# Tuning an antibody Fv against a bacterial DUF3892 domain-containing protein

The target, a bacterial DUF3892 domain-containing protein: MRATRIRMKNGCSNSYNALEISEIYIEGCDNPGYYEKGVLHDYVTNNPGSIQVNISPYPNLVPATSSRGEKYVRSEPNDTQHDNLLKLPRG

The starting Fv: VH: QVQLQQWGAGLLKPSETLSLTCAVYGGSLIGYKWSWIRQPPGKGLEWIGEIDHRGSTNYNPSLKSRVTMSVDTSKNQFSLKVSSVTAADTAVYFCARQPIEDDAMDVWGKGTTVTVSS VL: QSVLTQPPSASGTPGQRVSISCSGSSSNSGIKVVWWYQQLPGTAPKLLIFDNDKRPSGVPDRFSGSKSGTSASLAISGLRSEDEADYYCAAWDLSLKAIVFGTGTKVTVL

The predicted pose of the binder on its target:
């Protein structure tokens, strides 16, 4: 499956922090659409490597948790300092 | 490297309003929470509150009725006001940066000593 | 009232290991993530440990953090005279929606 679009939290349309993503569009499955980041966090926790971010080098979508306990997702780190998830089209 | 420079009036009379400003050098306000912390002489640290670049605030409930924070994105600055000060507000006041995902205060100002006369 | 309780002091001789506990009060025992600050005399606090056990760049590996249930601990191995400082734990209090600091521990090097 691939992540192809992101939706940001209200007032966060210009943010480049993955915690401020609300929903992510997932393709390559029976029900393509936007999924809440908490649902995706739990899914990729139980299914490592199942979803890639649709921007080269196609990193895995991986679970993360804020220090206040908010579940979210991010791109798996590589040699670059860029989170490819935040480069996806917004809308 | 990000650096915080803070300033404000250091001597107040009871009932006056404490006003402090913190300027952010070498970095953006976006992607962080900006905090104020105080430390009374010989005592521990007390978190006052936080603000983000949008002006969204969260205050320590013990101080919330007297505290106002603001942000000026054009100047890359954030500010603290504490109304109706008493001798109990005498402390060193620090500004600090924390990532929004991590609450770790990773950059601190040098502190401003505030004395409220009896 | 939410309080993170630390011992008021700890001491050791150079080269020894010192441990500092941090525990929540009874009403909000769900400490999820703890961070630690070192405050040298007359200075601002410095981030020492974040996310329970991670060190920022520039913090020596003789500083280590751990968490077990509702308690957290900071350990200083190979104690040095420059480690003489005040140490504070911190956590997010869910019920207060506030960051709370521990009561502080003064470490003395004998």
């Amino acid at each position: 499956m691939r992540a192809t679009r992101i939706r940001m939290k209200n007032g966060c349309s210009n943010s480049y922090n993955a915690l401020e993503i609300s929903e992510i569009y997932i393709e390559g499955c029976d029900n393509p659409g936007y999924y809440e980041k908490g649902v995706l966090h739990d899914y990729v926790t139980n299914n490592p490597g199942s979803i890639q971010v649709n921007i080269s080098p196609y990193p895995n979508l991986v679970p993360a948790t804020s220090s206040r306990g908010e579940k979210y997702v991010r791109s798996e780190p590589n040699d670059t300092q860029h989170d490819n998830l935040l480069k996806l089209p917004r809308g | 490297q990000v650096q915080l420079q803070q300033w404000g009036a250091g001597l107040l009379k009871p009932s006056e309003t404490l006003s402090l400003t913190c300027a952010v050098y070498g970095g953006s306000l976006i992607g962080y929470k900006w905090s104020w912390i105080r430390q009374p002489p010989g005592k521990g640290l007390e978190w006052i509150g936080e603000i983000d670049h949008r002006g969204s605030t969260n205050y320590n409930p013990s101080l919330k009725s007297r505290v106002t924070m603001s942000v000026d994105t054009s100047k890359n600055q954030f500010s603290l006001k504490v109304s109706s000060v008493t001798a109990a507000d005498t402390a060193v006041y620090f500004c600090a940066r924390q990532p929004i995902e991590d609450d770790a205060m990773d950059v601190w100002g040098k502190g401003t000593t505030v004395t409220v006369s009896s | 009232q939410s309080v993170l309780t630390q011992p008021p002091s700890a001491s050791g001789t150079p080269g020894q290991r010192v441990s500092i506990s941090c525990s929540g009060s009874s009403s909000n025992s769900g400490i999820k993530v703890v961070w630690w600050y070192q405050q040298l005399p007359g200075t601002a606090p410095k981030l020492l440990i974040f996310d329970n056990d991670k060190r920022p760049s520039g913090v020596p590996d003789r500083f280590s953090g751990s968490k077990s249930g509702t308690s957290a601990s900071l350990a200083i191995s190979g104690l040095r005279s420059e480690d003489e400082a005040d140490y504070y734990c911190a956590a997010w209090d869910l019920s207060l929606k506030a960051i709370v600091f521990g009561t502080g521990t003064k470490v003395t090097v004998l």

The site spans two stretches of the target. One runs through loop residues N10, G11, C12, N14, S15 and N17 into helical A18, L19 and E20. The other has S67 and R68 in a loop, beside strand residues S66, G69 and Y72.

All structures and binding effects here are computed predictions, not experimental findings. Numbering is sequential along each chain. Antibody residues are marked heavy or light, and unmarked residues are the target's. Each trial is made on, and compared with, the best design so far, which I call the working design.

## The heavy-chain loops and the target's N10 to E20 stretch

Trial 1. After heavy I100L, predicted affinity is higher. The starting Fv has no reliable docking geometry, whereas the variant settles with this CDR-H3 leucine against N17 and E20. Moving the side-chain branch away from the backbone may improve the fit at the start of the helix. This becomes the working design.

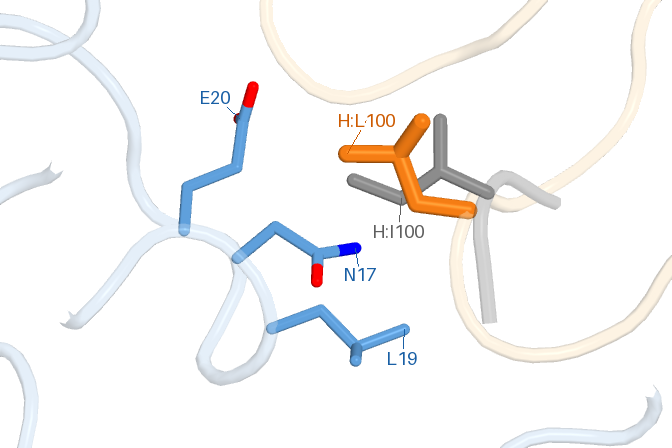
Heavy I100L beside target N17, L19 and E20, with the old side chain gray, the new one orange and target residues blue. Throughout, dashed lines are the polar contacts of just the one model drawn; the discussion ignores those that don't recur across predictions.

Trial 2. In the heavy G31Y/R54K variant, modelled recognition is far poorer, and the Fv cannot be placed reliably. In the working design, the heavy G31 backbone hydrogen-bonds to N17, while heavy R54 bonds to the N10 backbone and lies against G11 and C12. Tyrosine may crowd CDR-H1, or lysine may be a poor substitute for arginine's flat guanidinium group.

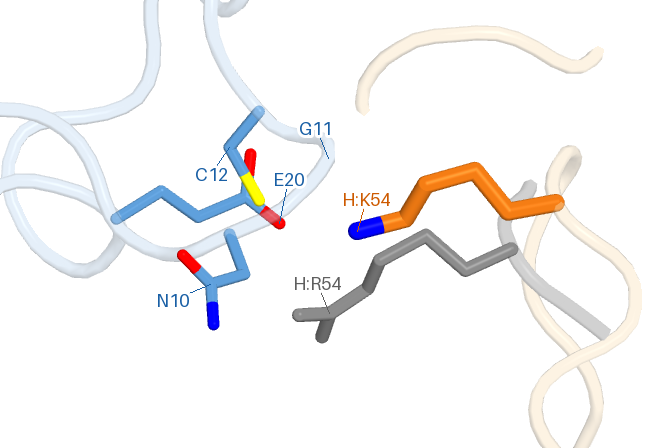
Heavy R54K with target N10, G11, C12 and E20.

Trial 3. Heavy E101Q with light L94F is a predicted gain for binding. Heavy Q101 keeps the glutamate's hydrogen bond to N17 and its backbone pairing with S67, adding further backbone bonding to S67 and packing against L19 and Y72. Light F94 rests on R68, which the leucine only grazed. A neutral amide plausibly suits the nonpolar L19, and aromatic rings pair well with arginine, but neither mutation is isolated. Both carry forward.

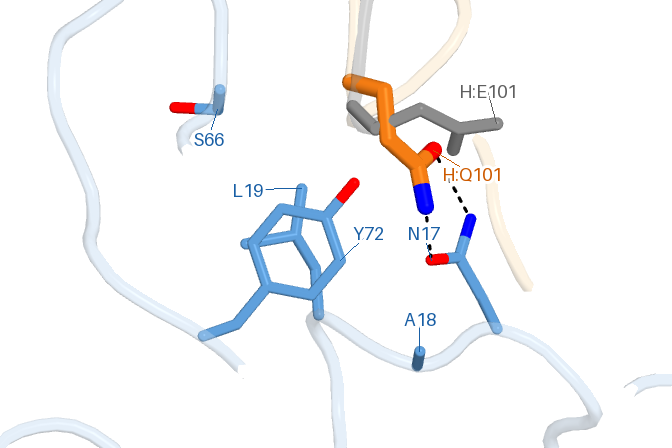
Heavy E101Q among target N17, A18, L19, S66 and Y72.

Trial 4. Against the working design, heavy I30L/K33E/L100Y/D103E loses heavily on predicted affinity, leaving no dependable pose. Beforehand, heavy I30 contacts N14 and S15, heavy L100 covers N17, L19 and E20, and heavy D103 hydrogen-bonds to S67 and salt-bridges R68. Reversing the charge of heavy K33 beside R68 looks sensible, but any benefit is presumably outweighed by altered shapes at those contacts.

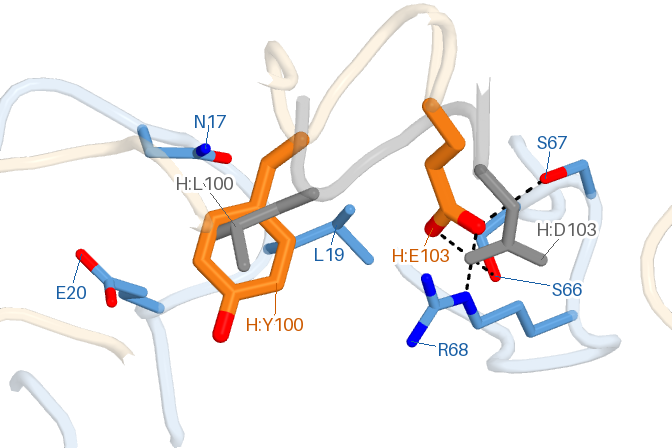
Heavy D103E and L100Y with target N17, L19, E20, S67 and R68.

Trial 5. After heavy R54Y/L100Y, computed affinity is much lower, and the docking becomes uncertain. Tyrosine may fail to reproduce the bond from heavy R54 to N10, or be too bulky where heavy L100 meets the helix.

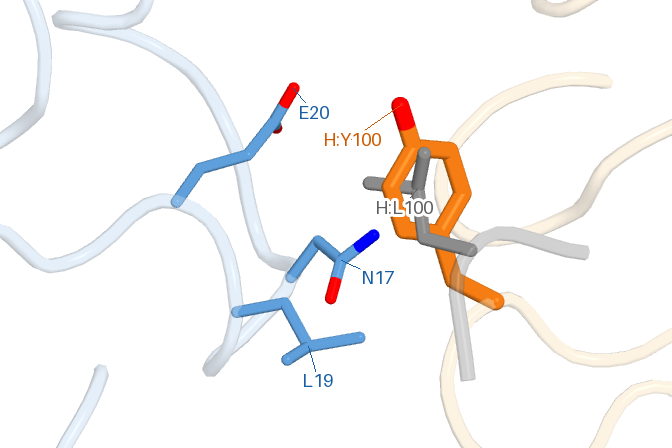
Heavy L100Y beside target N17, L19 and E20.

## CDR-H3 and its neighbors around target S67

Trial 6. In the heavy Q101I/D103Y variant, predicted recognition is far poorer, with no convincing complex. Isoleucine cannot make the glutamine's side-chain hydrogen bond to N17, and tyrosine lacks the aspartate's charge for R68. Either could also disturb the loop's backbone bonds to S67.

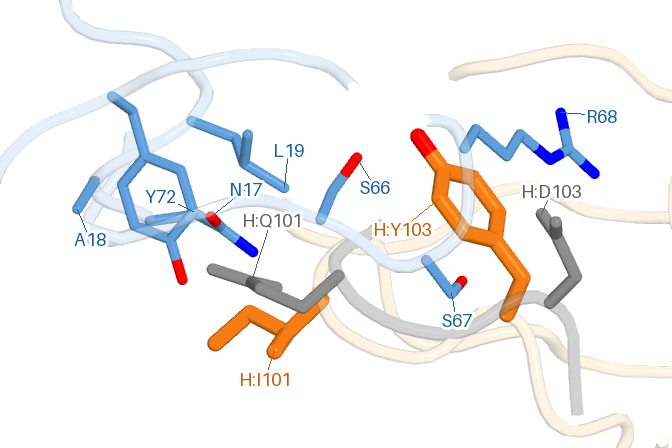
Heavy Q101I/D103Y with target N17, L19, S67, R68 and Y72.

Trial 7. Heavy H53V/D102V is a large predicted loss for binding, and no clear pose survives. Heavy H53 hydrogen-bonds to the G11 backbone, which a valine side chain cannot do. Heavy D102 only brushes S67, though its replacement could still alter the shape of CDR-H3.

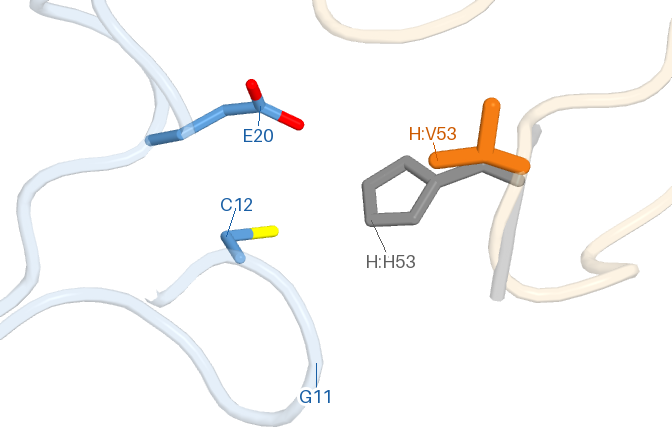
Heavy H53V near target G11, C12 and E20.

Trial 8. Against the working design, light K32T roughly ties on modelled affinity. The CDR-L1 lysine skims T65, S66, S67 and G69, while the shorter threonine just reaches S67. These glancing contacts seem to matter little, and the mutation is not adopted here.

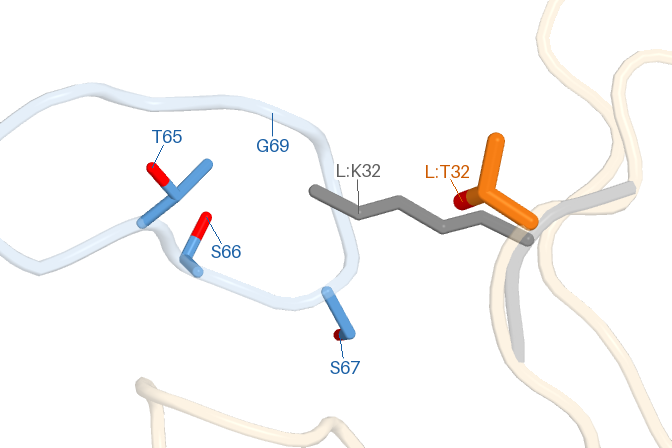
Light K32T beside target T65, S66, S67 and G69.

Trial 9. After heavy R54Q/N58A/L100Y with light K32L, expected affinity is far lower, and the Fv's placement is unreliable. Heavy N58, near R68, and light K32 make only marginal contact beforehand. That casts suspicion on the better-engaged heavy R54 and L100, without proving either responsible.

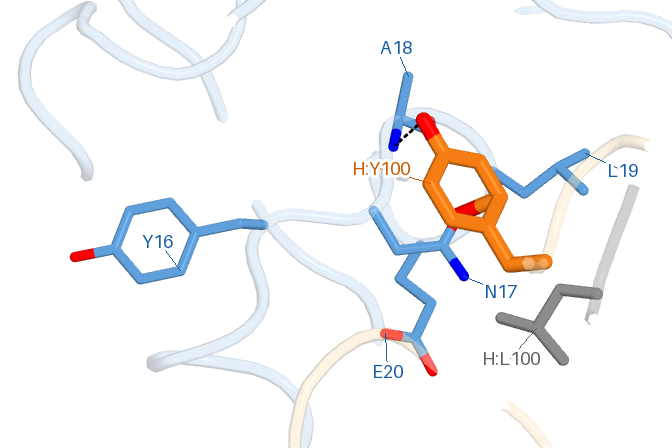
Heavy L100Y with target Y16, N17, A18, L19 and E20.

Trial 10. In the heavy E50D/R54S/D102E/D103E variant, computed recognition is much poorer, with no trustworthy geometry. The acid swaps preserve charge but change reach, which may matter because heavy E50 and D103 both salt-bridge R68. Serine is also probably too short to replace heavy R54 along N10 to C12.

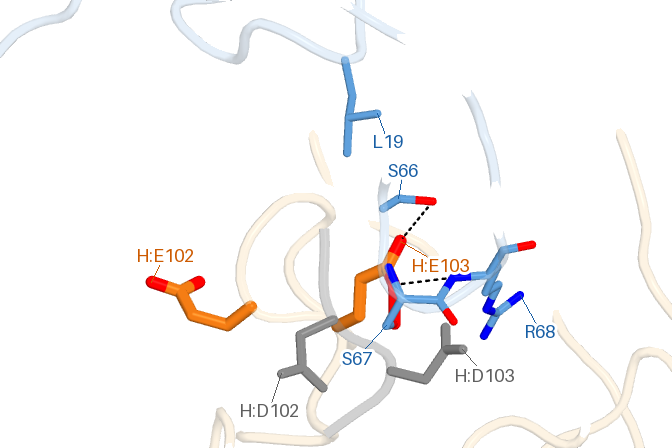
Heavy D102E/D103E with target L19, S66, S67 and R68.

Trial 11. Heavy G31A/E50D is a predicted loss for binding. Heavy A31 retains the backbone bond to N17, and heavy D50 still pairs with R68. Elsewhere, however, heavy R54 loses its bond to N10 and approaches the like-charged K9, while light V33 no longer packs against S67. This suggests that small substitutions can shift the wider interface.

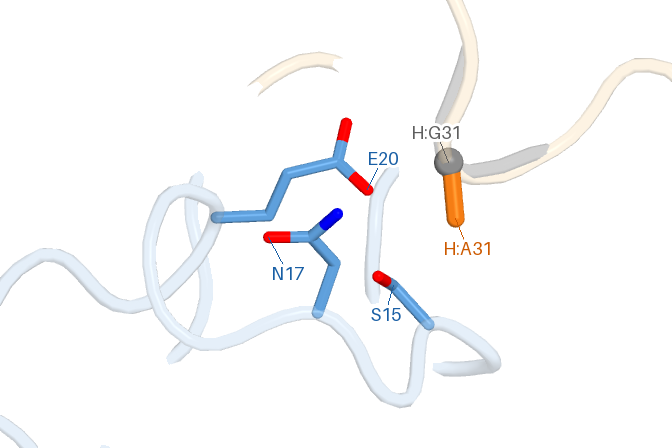
Heavy G31A near target S15, N17 and E20.

Trial 12. Against the working design, heavy D102T with light K32T wins by a wide margin on predicted affinity. Heavy T102 makes a backbone hydrogen bond to S67, which the aspartate hardly touched, and light T32 has no lasting contact. Since light K32T alone is neutral in trial 8, heavy D102T probably drives the gain, by itself or in combination. Removing the charge may let the loop settle closer. Both mutations are kept.

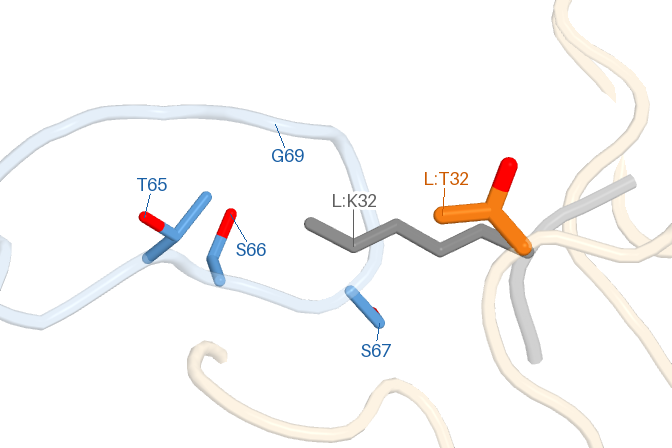
Light K32T with target T65, S66, S67 and G69.

## The residues surrounding target R68

Trial 13. After heavy K33Y with light S29I, predicted affinity is about the same. Tyrosine replaces a positive charge near R68 with packing, while light position 29 stays off the target. Light T32 gains a bond to the S67 backbone, but heavy L100 loses its packing against N17, so the effects may cancel. Neither mutation is adopted.

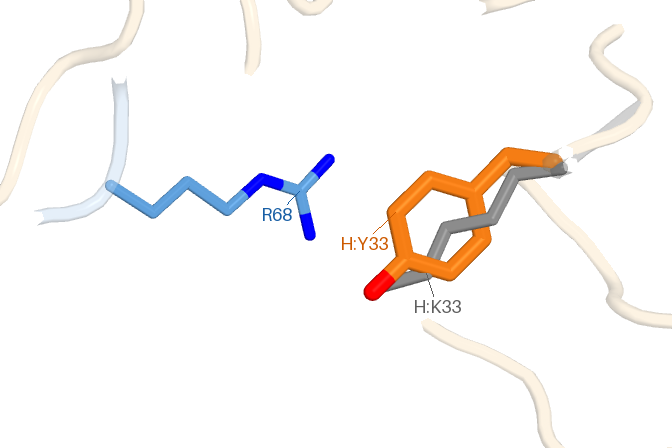
Heavy K33Y beside target R68.

Trial 14. With heavy K33Y and light I99V, modelled recognition roughly equals that of the working design, which stands. This time the tyrosine both packs against and hydrogen-bonds to R68, while the valine gives up the isoleucine's faint contact with it. The contacts do not explain the lack of a gain.

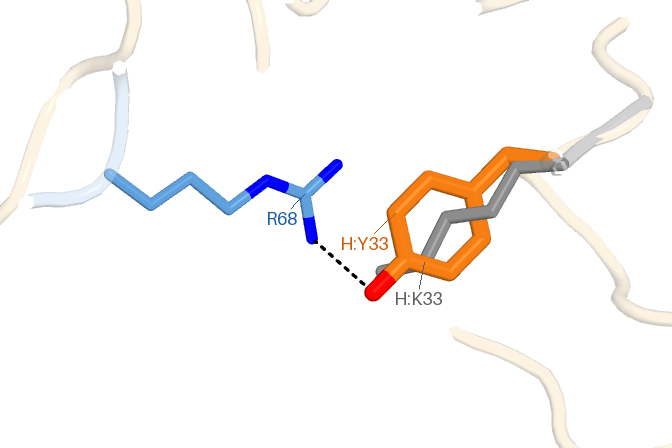
Heavy K33Y and target R68.

Trial 15. Heavy E50F with light F94Y is a large computed loss for binding, with no well-defined complex. Phenylalanine removes the heavy E50 salt bridge to R68, and tyrosine adds a hydroxyl to the light-chain ring resting on that arginine. The missing charge seems the likelier cause.

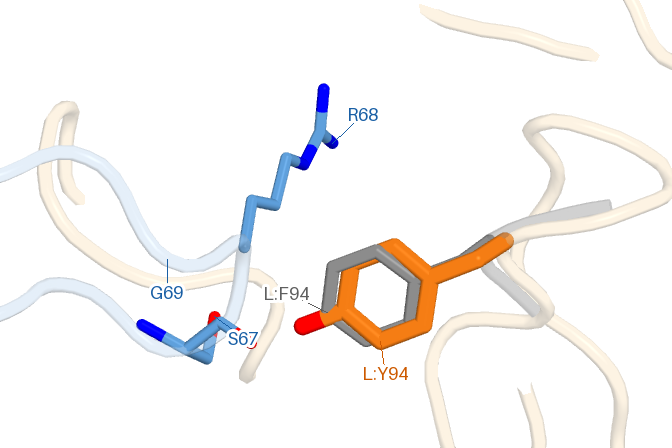
Light F94Y, overlaid on the earlier design's pose, with target S67, R68 and G69.

Trial 16. Against the working design, heavy E50H with light I99V loses badly on predicted affinity and has no reliable pose. Light I99 only grazes R68, and its replacement is tolerated in trial 14. The probable problem is that histidine cannot supply the negative charge of heavy E50.

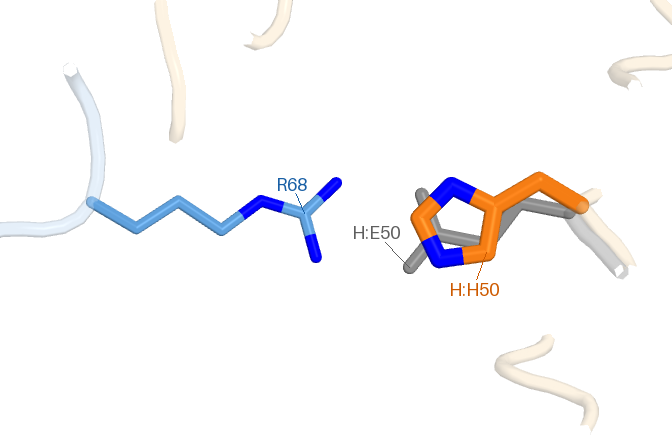
Heavy E50H, overlaid on the earlier design's pose, with target R68.

Trial 17. After heavy K33Y/P99I/A104S with light D51G, expected affinity is higher. Heavy Y33 again trades a like charge for packing against R68, and heavy D103 regains a backbone bond to S67. The other mutated positions make no persistent target contact before or after. Replacing proline may let CDR-H3 adjust, but no single mutation can be credited. All four carry forward.

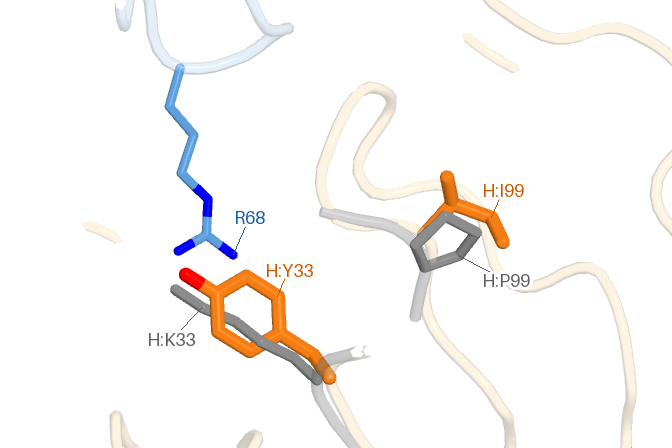
Heavy K33Y/P99I with target R68.

Trial 18. With heavy I30T/Q101I/D103E and light W92M, predicted recognition is far poorer, and the docking is unresolved. These mutations shrink the side chain against N14 and S15, remove the amide bonded to N17, lengthen an acid paired with R68 and take an aromatic ring away from that arginine. Any of them could contribute, and none is kept.

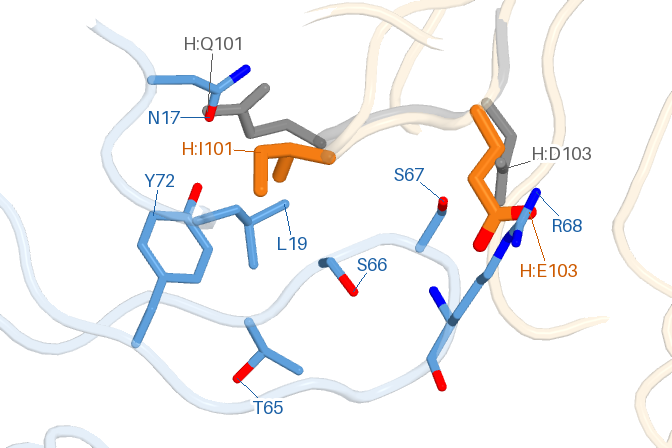
Heavy Q101I/D103E, overlaid on the earlier design's pose, with target N17, L19, S67, R68 and Y72.

## The whole interface

The best design comes from trial 17 and is predicted to bind far better than the start, with a confidently modelled interface. It carries heavy K33Y/P99I/I100L/E101Q/D102T/A104S and light K32T/D51G/L94F.

Its sequence: VH: QVQLQQWGAGLLKPSETLSLTCAVYGGSLIGYYWSWIRQPPGKGLEWIGEIDHRGSTNYNPSLKSRVTMSVDTSKNQFSLKVSSVTAADTAVYFCARQILQTDSMDVWGKGTTVTVSS VL: QSVLTQPPSASGTPGQRVSISCSGSSSNSGITVVWWYQQLPGTAPKLLIFGNDKRPSGVPDRFSGSKSGTSASLAISGLRSEDEADYYCAAWDFSLKAIVFGTGTKVTVL

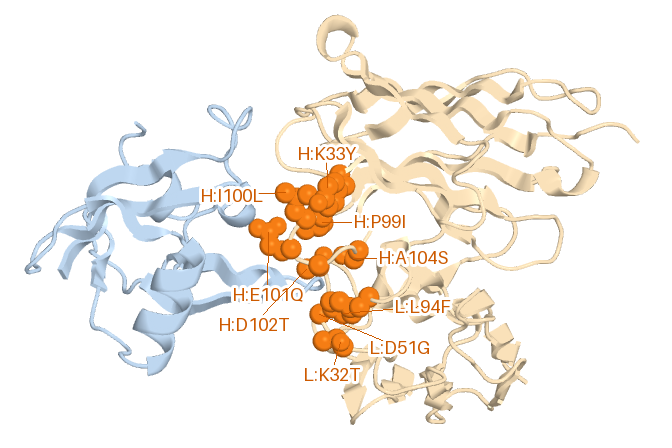
The final complex, with the target pale blue, the Fv pale orange and side chains that differ from the start as orange spheres.

The predictions favor a CDR-H3 that bridges both stretches of the site. That means leucine at heavy 100 against N17, L19 and E20, a neutral amide at heavy 101 for N17, threonine at heavy 102, and backbone hydrogen bonds from heavy 101 to 103 onto S67, with light V33 packed alongside. Around R68, they favor acids at heavy E50 and D103, together with aromatic rings at light W92 and F94. Heavy Y33 fits there too, though it shows no clear benefit of its own. Along the N10 to N17 loop, they favor keeping heavy I30 for packing, a small heavy G31, and heavy H53 and R54 for bonds to the target backbone.

The changes to avoid, judging mostly from combined mutations, are removing or resizing the acids facing R68, replacing heavy R54, and putting tyrosine at heavy 100 or isoleucine at heavy 101. Positions with little direct contact appear to leave more room for variation.